# Fitting a nanobody along a strand of HypA

An exposed β-strand poses a particular chemical problem. Its backbone offers hydrogen bonds, but water offers them too, so a binder has to line up with the strand while also accommodating the side chains around it. On HypA, a nickel metallochaperone for hydrogenase maturation, here from an Omnitrophica bacterium, one such strand mixed acidic and greasy residues and lay beside a helix.

Target sequence: MHEYSLVNSVIKSIINKTKDLNIKKITSIKIKLGKLKMVSKEEFQDTFSFLASNTICEGAKLDIEETDDDILEIENIEVESDKD

Starting nanobody: EVQLVESGGGLVQPGGSLRLSCTTSTSLSSFDITGWYRQAPGKQRELVASITRGGRINYADSMKGRFTISRDNARNTVFLEMNNLTTEDTAVYYCNAIRFITRSFSVNYWGQGTQVTVSS

Residues are numbered sequentially along each chain, with no antibody numbering scheme. Every structure and verdict here came from computation, not measurement.

In the starting model, the nanobody's CDR3 loop and the framework after it ran along the target's strand. Binder residues Ser106, Asn108 and Trp110 paired backbone to backbone with target residues Glu75, Ile77, Val79 and Ser81, while the binder's N-terminus lay near target Lys24 and Asp82. A script chose the mutations, each applied to the best design so far, called the working design.

## 1. S104N

S104N had a neutral effect on predicted binding. The binder's Ser104, in CDR3, had hydrogen-bonded to target Glu73, whereas asparagine only grazed Glu73, Ile74 and Glu75. That bond apparently contributed little, and the starting nanobody remained the working design.

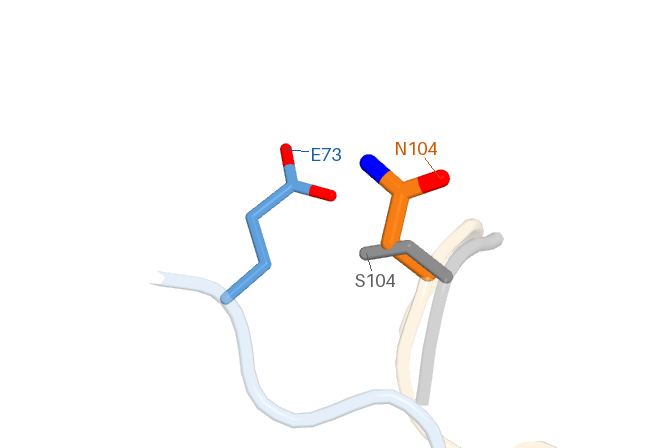
S104N near target Glu73, with the old side chain in gray, the new one in orange and target residues in blue. Each close-up shows one of several predicted models, with close polar atoms joined by dashes; only those that persist from model to model count as bonds in the text.

## 2. F105L

The bottom line on F105L was that predicted binding hardly changed. The binder's Phe105 bridged helix and strand, resting against target Lys17, Thr18, Ile74, Asn76 and Ile77. Leucine kept most of this, trading Thr18 for Glu75, and binder Ser106 and Asn108 gained hydrogen bonds to Asn76. A smaller hydrophobic side chain seemed an adequate substitute, but the working design kept phenylalanine.

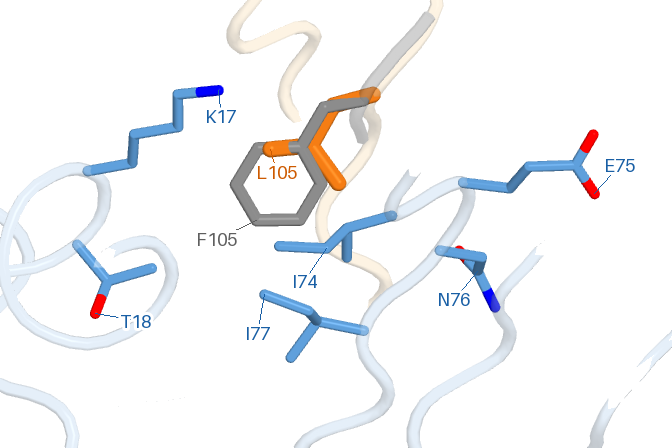
F105L among target Lys17, Thr18 and Ile74 to Ile77.

## 3. I101D

When I101D was introduced, the predicted verdict was severe impairment. Ile101, in the binder's CDR3, had only brushed target Lys17 and Leu21, yet with aspartate the nanobody could not be placed reliably. A nearby lysine might seem to invite an acid, but a carboxylate is costly to shield from water and probably suited this partly greasy helix face poorly. Isoleucine stayed.

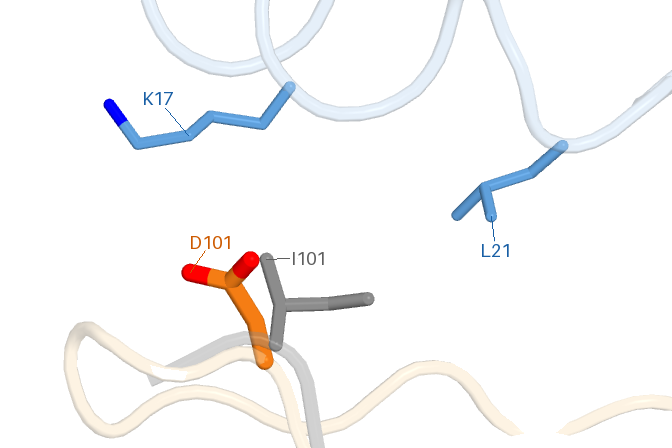
I101D beside target Lys17 and Leu21.

## 4. F105G

For the F105G variant, the predicted strength of binding shrank sharply. Glycine removed the binder side chain that had spanned target Lys17, Thr18 and the strand, and no dependable binding mode emerged. Unlike leucine, it would leave that surface uncovered and make the loop floppier, either of which could explain the loss. It was discarded.

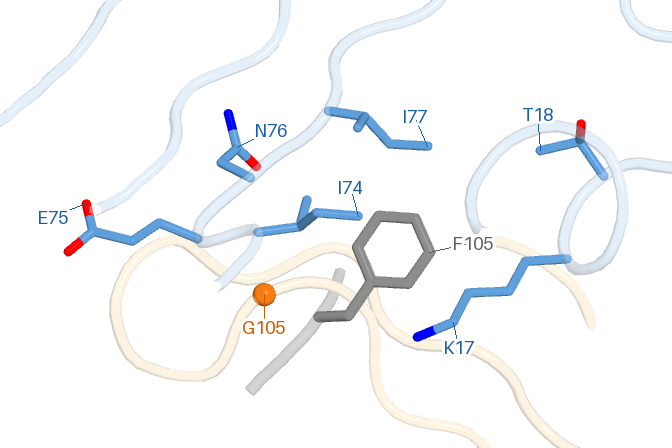
F105G with target Lys17, Thr18 and Ile74 to Ile77.

## 5. R103P

R103P was neutral in its effect on modelled binding. Neither arginine nor proline at this CDR3 position made lasting contact with the target. The loop appeared to tolerate both the lost charge and a more restricted backbone, and the working design was left alone.

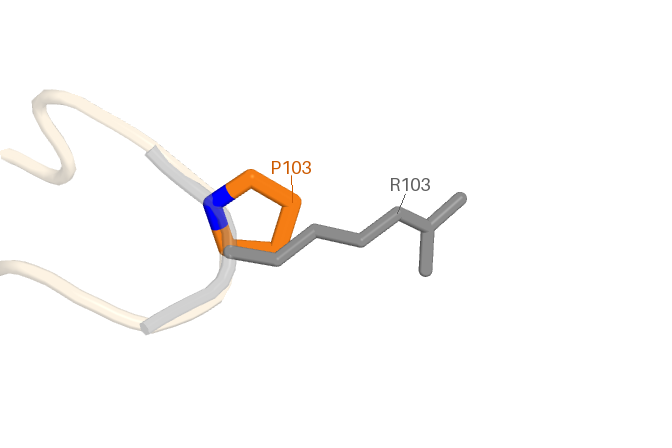
R103P, with no target residue close enough to be drawn.

## 6. S30N

For S30N, the bottom line was improved predicted binding. Position 30 lay in the binder's CDR1, and neither serine nor asparagine engaged the target consistently, so the contacts did not explain the gain. This became the working design.

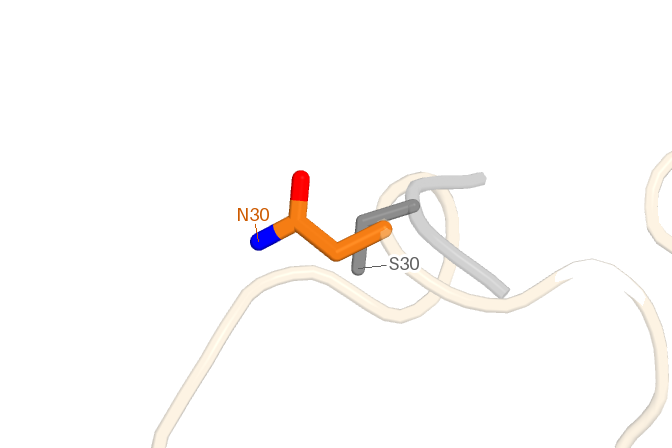
S30N, with no target residue within drawing range.

## 7. Y109P

With Y109P in place, the computed verdict was a large impairment. The binder's Tyr109 had leaned on target Val79, between two binder residues that paired with the target's backbone. With proline, the model found no convincing arrangement. Losing the aromatic cover over Val79 was a plausible cause, perhaps compounded by proline's poor fit in a β-strand. Tyrosine was retained.

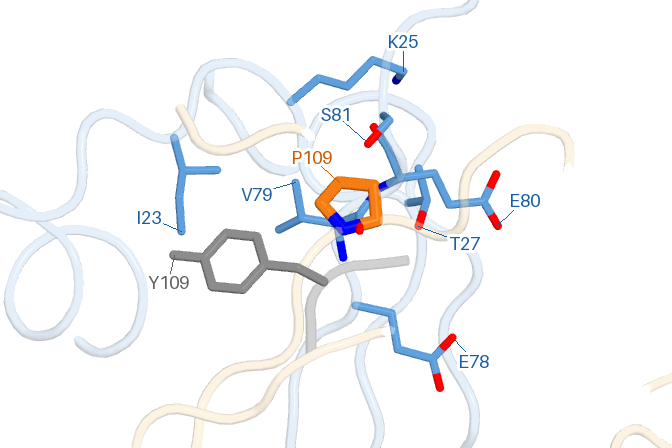
Y109P laid onto the earlier design's pose, near target Ile23, Lys25, Thr27 and Glu78 to Ser81.

## 8. F105L

For F105L, now combined with Asn30, the expected strength of binding held steady. As before, the binder's leucine exchanged target Thr18 for Glu75, and binder Ser106 and Asn108 picked up hydrogen bonds to target Asn76. Those bonds may have offset the loss of the larger ring. Phenylalanine again stayed.

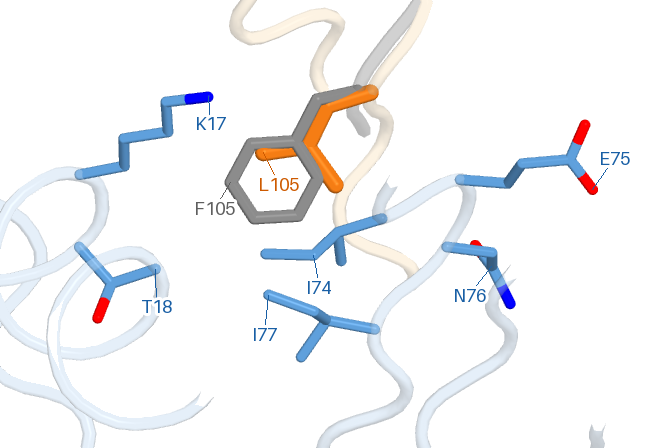
F105L against target Lys17, Thr18 and Ile74 to Ile77.

## 9. V107L

The effect of V107L on predicted binding was strongly unfavorable. The binder's Val107 sat against target Ile77, in the middle of the paired stretch, and leucine left the complex without a trustworthy pose. Valine is compact and β-branched, which suits a strand. Leucine reaches farther and may have pushed the two backbones apart. The mutation was dropped.

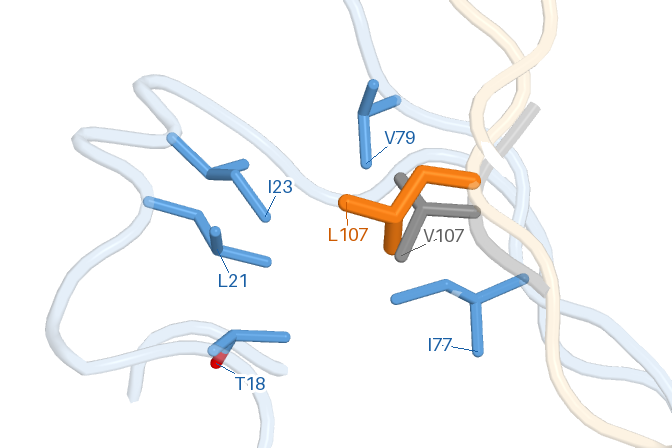
V107L facing target Thr18, Leu21, Ile23, Ile77 and Val79.

## 10. N108S

N108S came down to an improvement in predicted binding. Like asparagine, serine at this CDR3 position paired with the backbone of target Ile77 and Val79 and lay against Glu78. It also hydrogen-bonded to target Asn76, as binder Ser106 now did through both backbone and side chain.

The short hydroxyl side chain probably let this polar network settle, although bonds to Asn76 had also appeared with F105L without a net gain. Ser108 joined Asn30 in the working design.

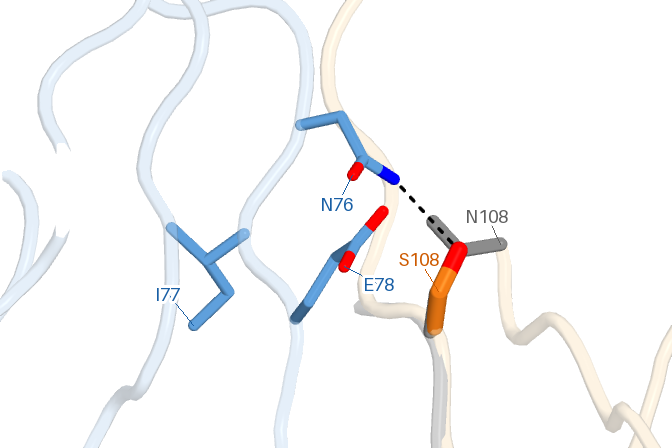
N108S beside target Asn76, Ile77 and Glu78.

## 11. S104H, F105I and S106I

When S104H, F105I and S106I were introduced together, the verdict was much poorer predicted binding. In the working design, binder Ser104 only skimmed the target, Phe105 bridged helix and strand, and Ser106 bonded to target Glu75, Asn76 and Ile77. The triple mutant had no reliable placement. It lacked both the ring and the Ser106 hydroxyl, but no single mutation could be blamed, and none was kept.

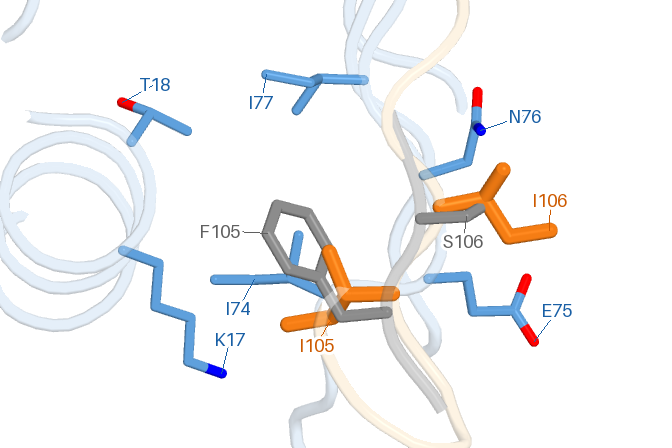
F105I and S106I laid onto the earlier design's pose, with target Lys17, Thr18 and Ile74 to Ile77.

## 12. R99V, F105N and S106Q

For the variant carrying R99V, F105N and S106Q, computed binding strength fell steeply. Binder Arg99, in CDR3, had been just within reach of target Leu21, while Phe105 and Ser106 were closely engaged. The model could not settle on a complex. A polar asparagine near target Ile74 and Ile77, or a longer side chain beside Asn76, might have been responsible, but the effects could not be separated. All three were discarded.

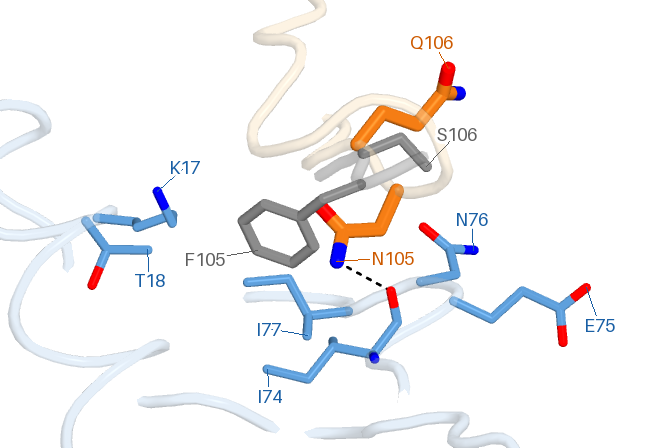
F105N and S106Q near target Lys17, Thr18 and Ile74 to Ile77.

## 13. F105Y

F105Y had a markedly unfavorable effect on predicted binding. Adding just a hydroxyl to the binder's ring left no credible pose. Since phenylalanine and leucine both fitted between the target's helix and strand, the likely problem was a polar tip with too little room or no hydrogen-bond partner. Phe105 remained.

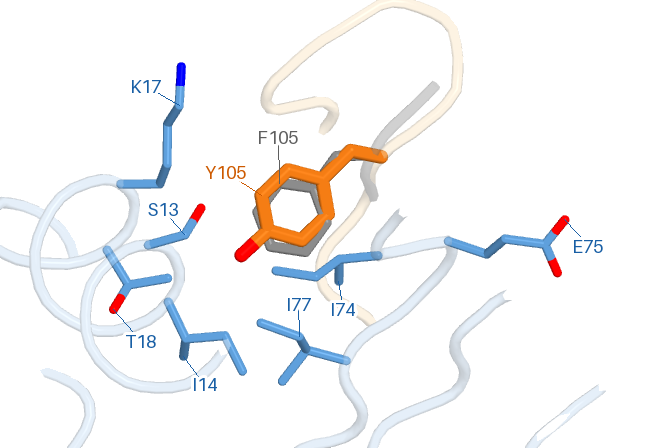
F105Y among target Ser13, Ile14, Lys17, Thr18, Ile74, Glu75 and Ile77.

## 14. F31L

The bottom line on F31L was better modelled binding. Neither residue at this CDR1 position held a contact with the target, although binder Gln3 newly rested against target Ser81. A small adjustment within the nanobody may have been involved, but the link was unclear. Leu31 was carried forward.

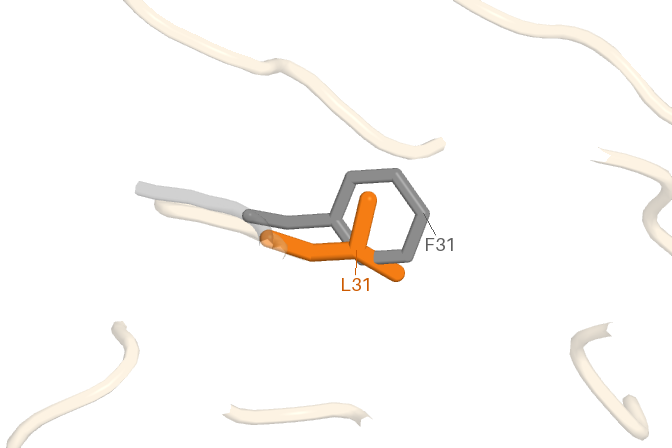
F31L, with no target residue near enough to be shown.

## 15. N58D, R99L and S104T

With N58D, R99L and S104T added, the predicted verdict was improvement. Binder position 58, in CDR2, stayed clear of the target, and Thr104 grazed target Glu73 to Glu75 much as serine had. Leu99, however, nestled against target Leu21, which arginine had scarcely reached.

That hydrophobic contact was an appealing explanation, but R99L was never tested alone, so the credit belonged to the set. All three entered the working design.

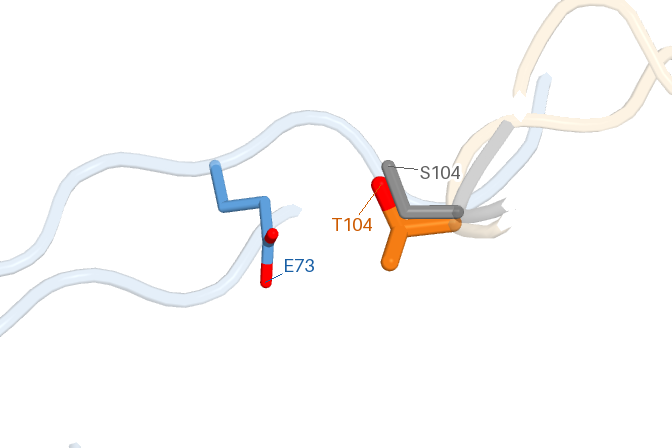
S104T near target Glu73.

## 16. S108T

For the S108T variant, predicted binding strength persisted at about the same level. The binder's threonine kept the hydrogen bond to target Asn76 and the backbone pairing with Ile77 and Val79, but no longer lay against Glu78. Either small hydroxyl side chain seemed to serve, and serine stayed.

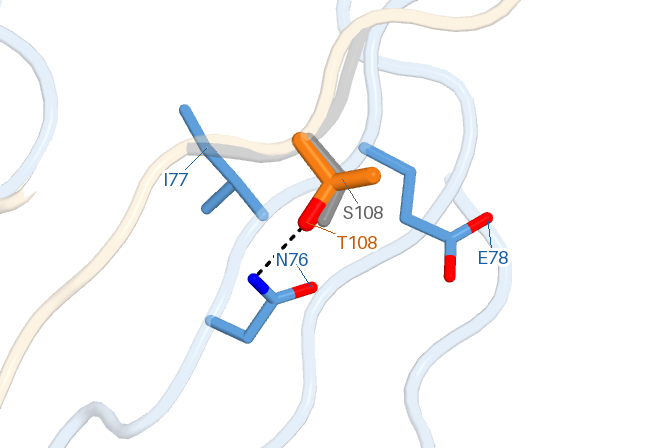
S108T alongside target Asn76, Ile77 and Glu78.

## 17. V107Y

The modelled effect of V107Y on binding was heavily unfavorable. Replacing the binder's valine, which sat on target Ile77, with a large ring gave no well-defined complex. Together with V107L, this suggested a tight limit on size where the chains met. Valine was kept.

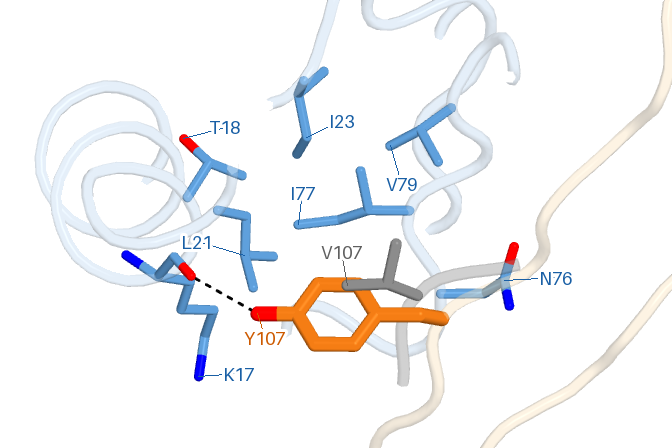
V107Y amid target Lys17, Thr18, Leu21, Ile23, Asn76, Ile77 and Val79.

## 18. S106G

S106G came out as far poorer predicted binding. The binder's glycine still paired with the backbone of target Glu75 and Ile77, but the hydrogen bonds to Asn76 vanished, including the one from binder Ser108. A new contact between binder Glu1 and target Ile23 did not compensate. Serine probably both supported the Asn76 network and kept the strand less flexible, and it was retained.

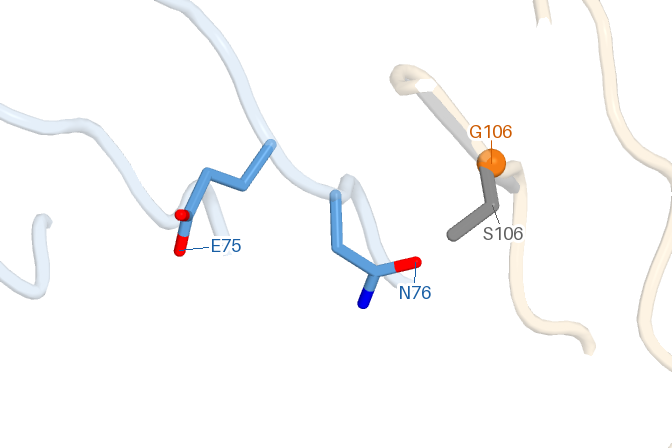
S106G next to target Glu75 and Asn76.

## 19. Y109D

When Y109D was introduced, the verdict for predicted binding was a major impairment. The binder's ring on target Val79 gave way to a short, charged side chain, and the pose became unreliable. Aspartate and proline both removed a broad hydrophobic surface and both favor strands poorly, so either property could have mattered. The working design stood.

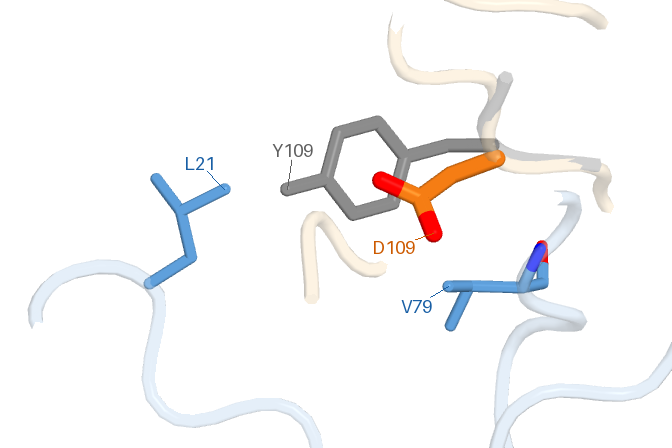
Y109D laid onto the earlier design's pose, near target Leu21 and Val79.

## The best design

The best design was the one reached in design 15, carrying S30N, F31L, N58D, R99L, S104T and N108S. Its predicted binding was far better than that of the starting nanobody, and its interface was modelled with confidence.

Final nanobody: EVQLVESGGGLVQPGGSLRLSCTTSTSLSNLDITGWYRQAPGKQRELVASITRGGRIDYADSMKGRFTISRDNARNTVFLEMNNLTTEDTAVYYCNAILFITRTFSVSYWGQGTQVTVSS

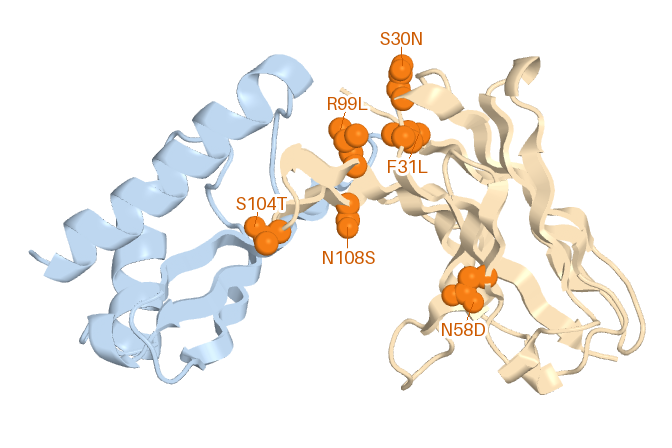
The whole final complex, with the target in pale blue, the binder in pale orange and side chains that differ from the start as orange spheres.

## What this target wants

The predictions favored a binder strand whose residues 106, 108 and 110 paired with the target's backbone from Glu75 to Ser81. Small hydroxyl side chains suited the face near target Asn76: serine at 106, and serine or threonine at 108. In the framework, binder Trp110 lay against target Glu78, while Glu1, Gln3, Leu4 and Gln112 met Lys24 and Ser81 to Lys83, though none of these positions was varied.

On the other face, the predictions favored hydrophobic side chains of the proper size: phenylalanine or leucine at binder position 105 between helix and strand, valine at 107 on target Ile77, and tyrosine at 109 on Val79. Binder Ile101 and Leu99 covered target Lys17 and Leu21, although Leu99 was supported only as part of a group. Positions 103 and 104 tolerated the single changes tried, and the gains from Asn30 and Leu31 had no clear structural explanation.

The changes to avoid, according to the predictions, were aspartate at 101 or 109, proline at 109, glycine at 105 or 106, tyrosine at 105, and side chains bulkier than valine at 107.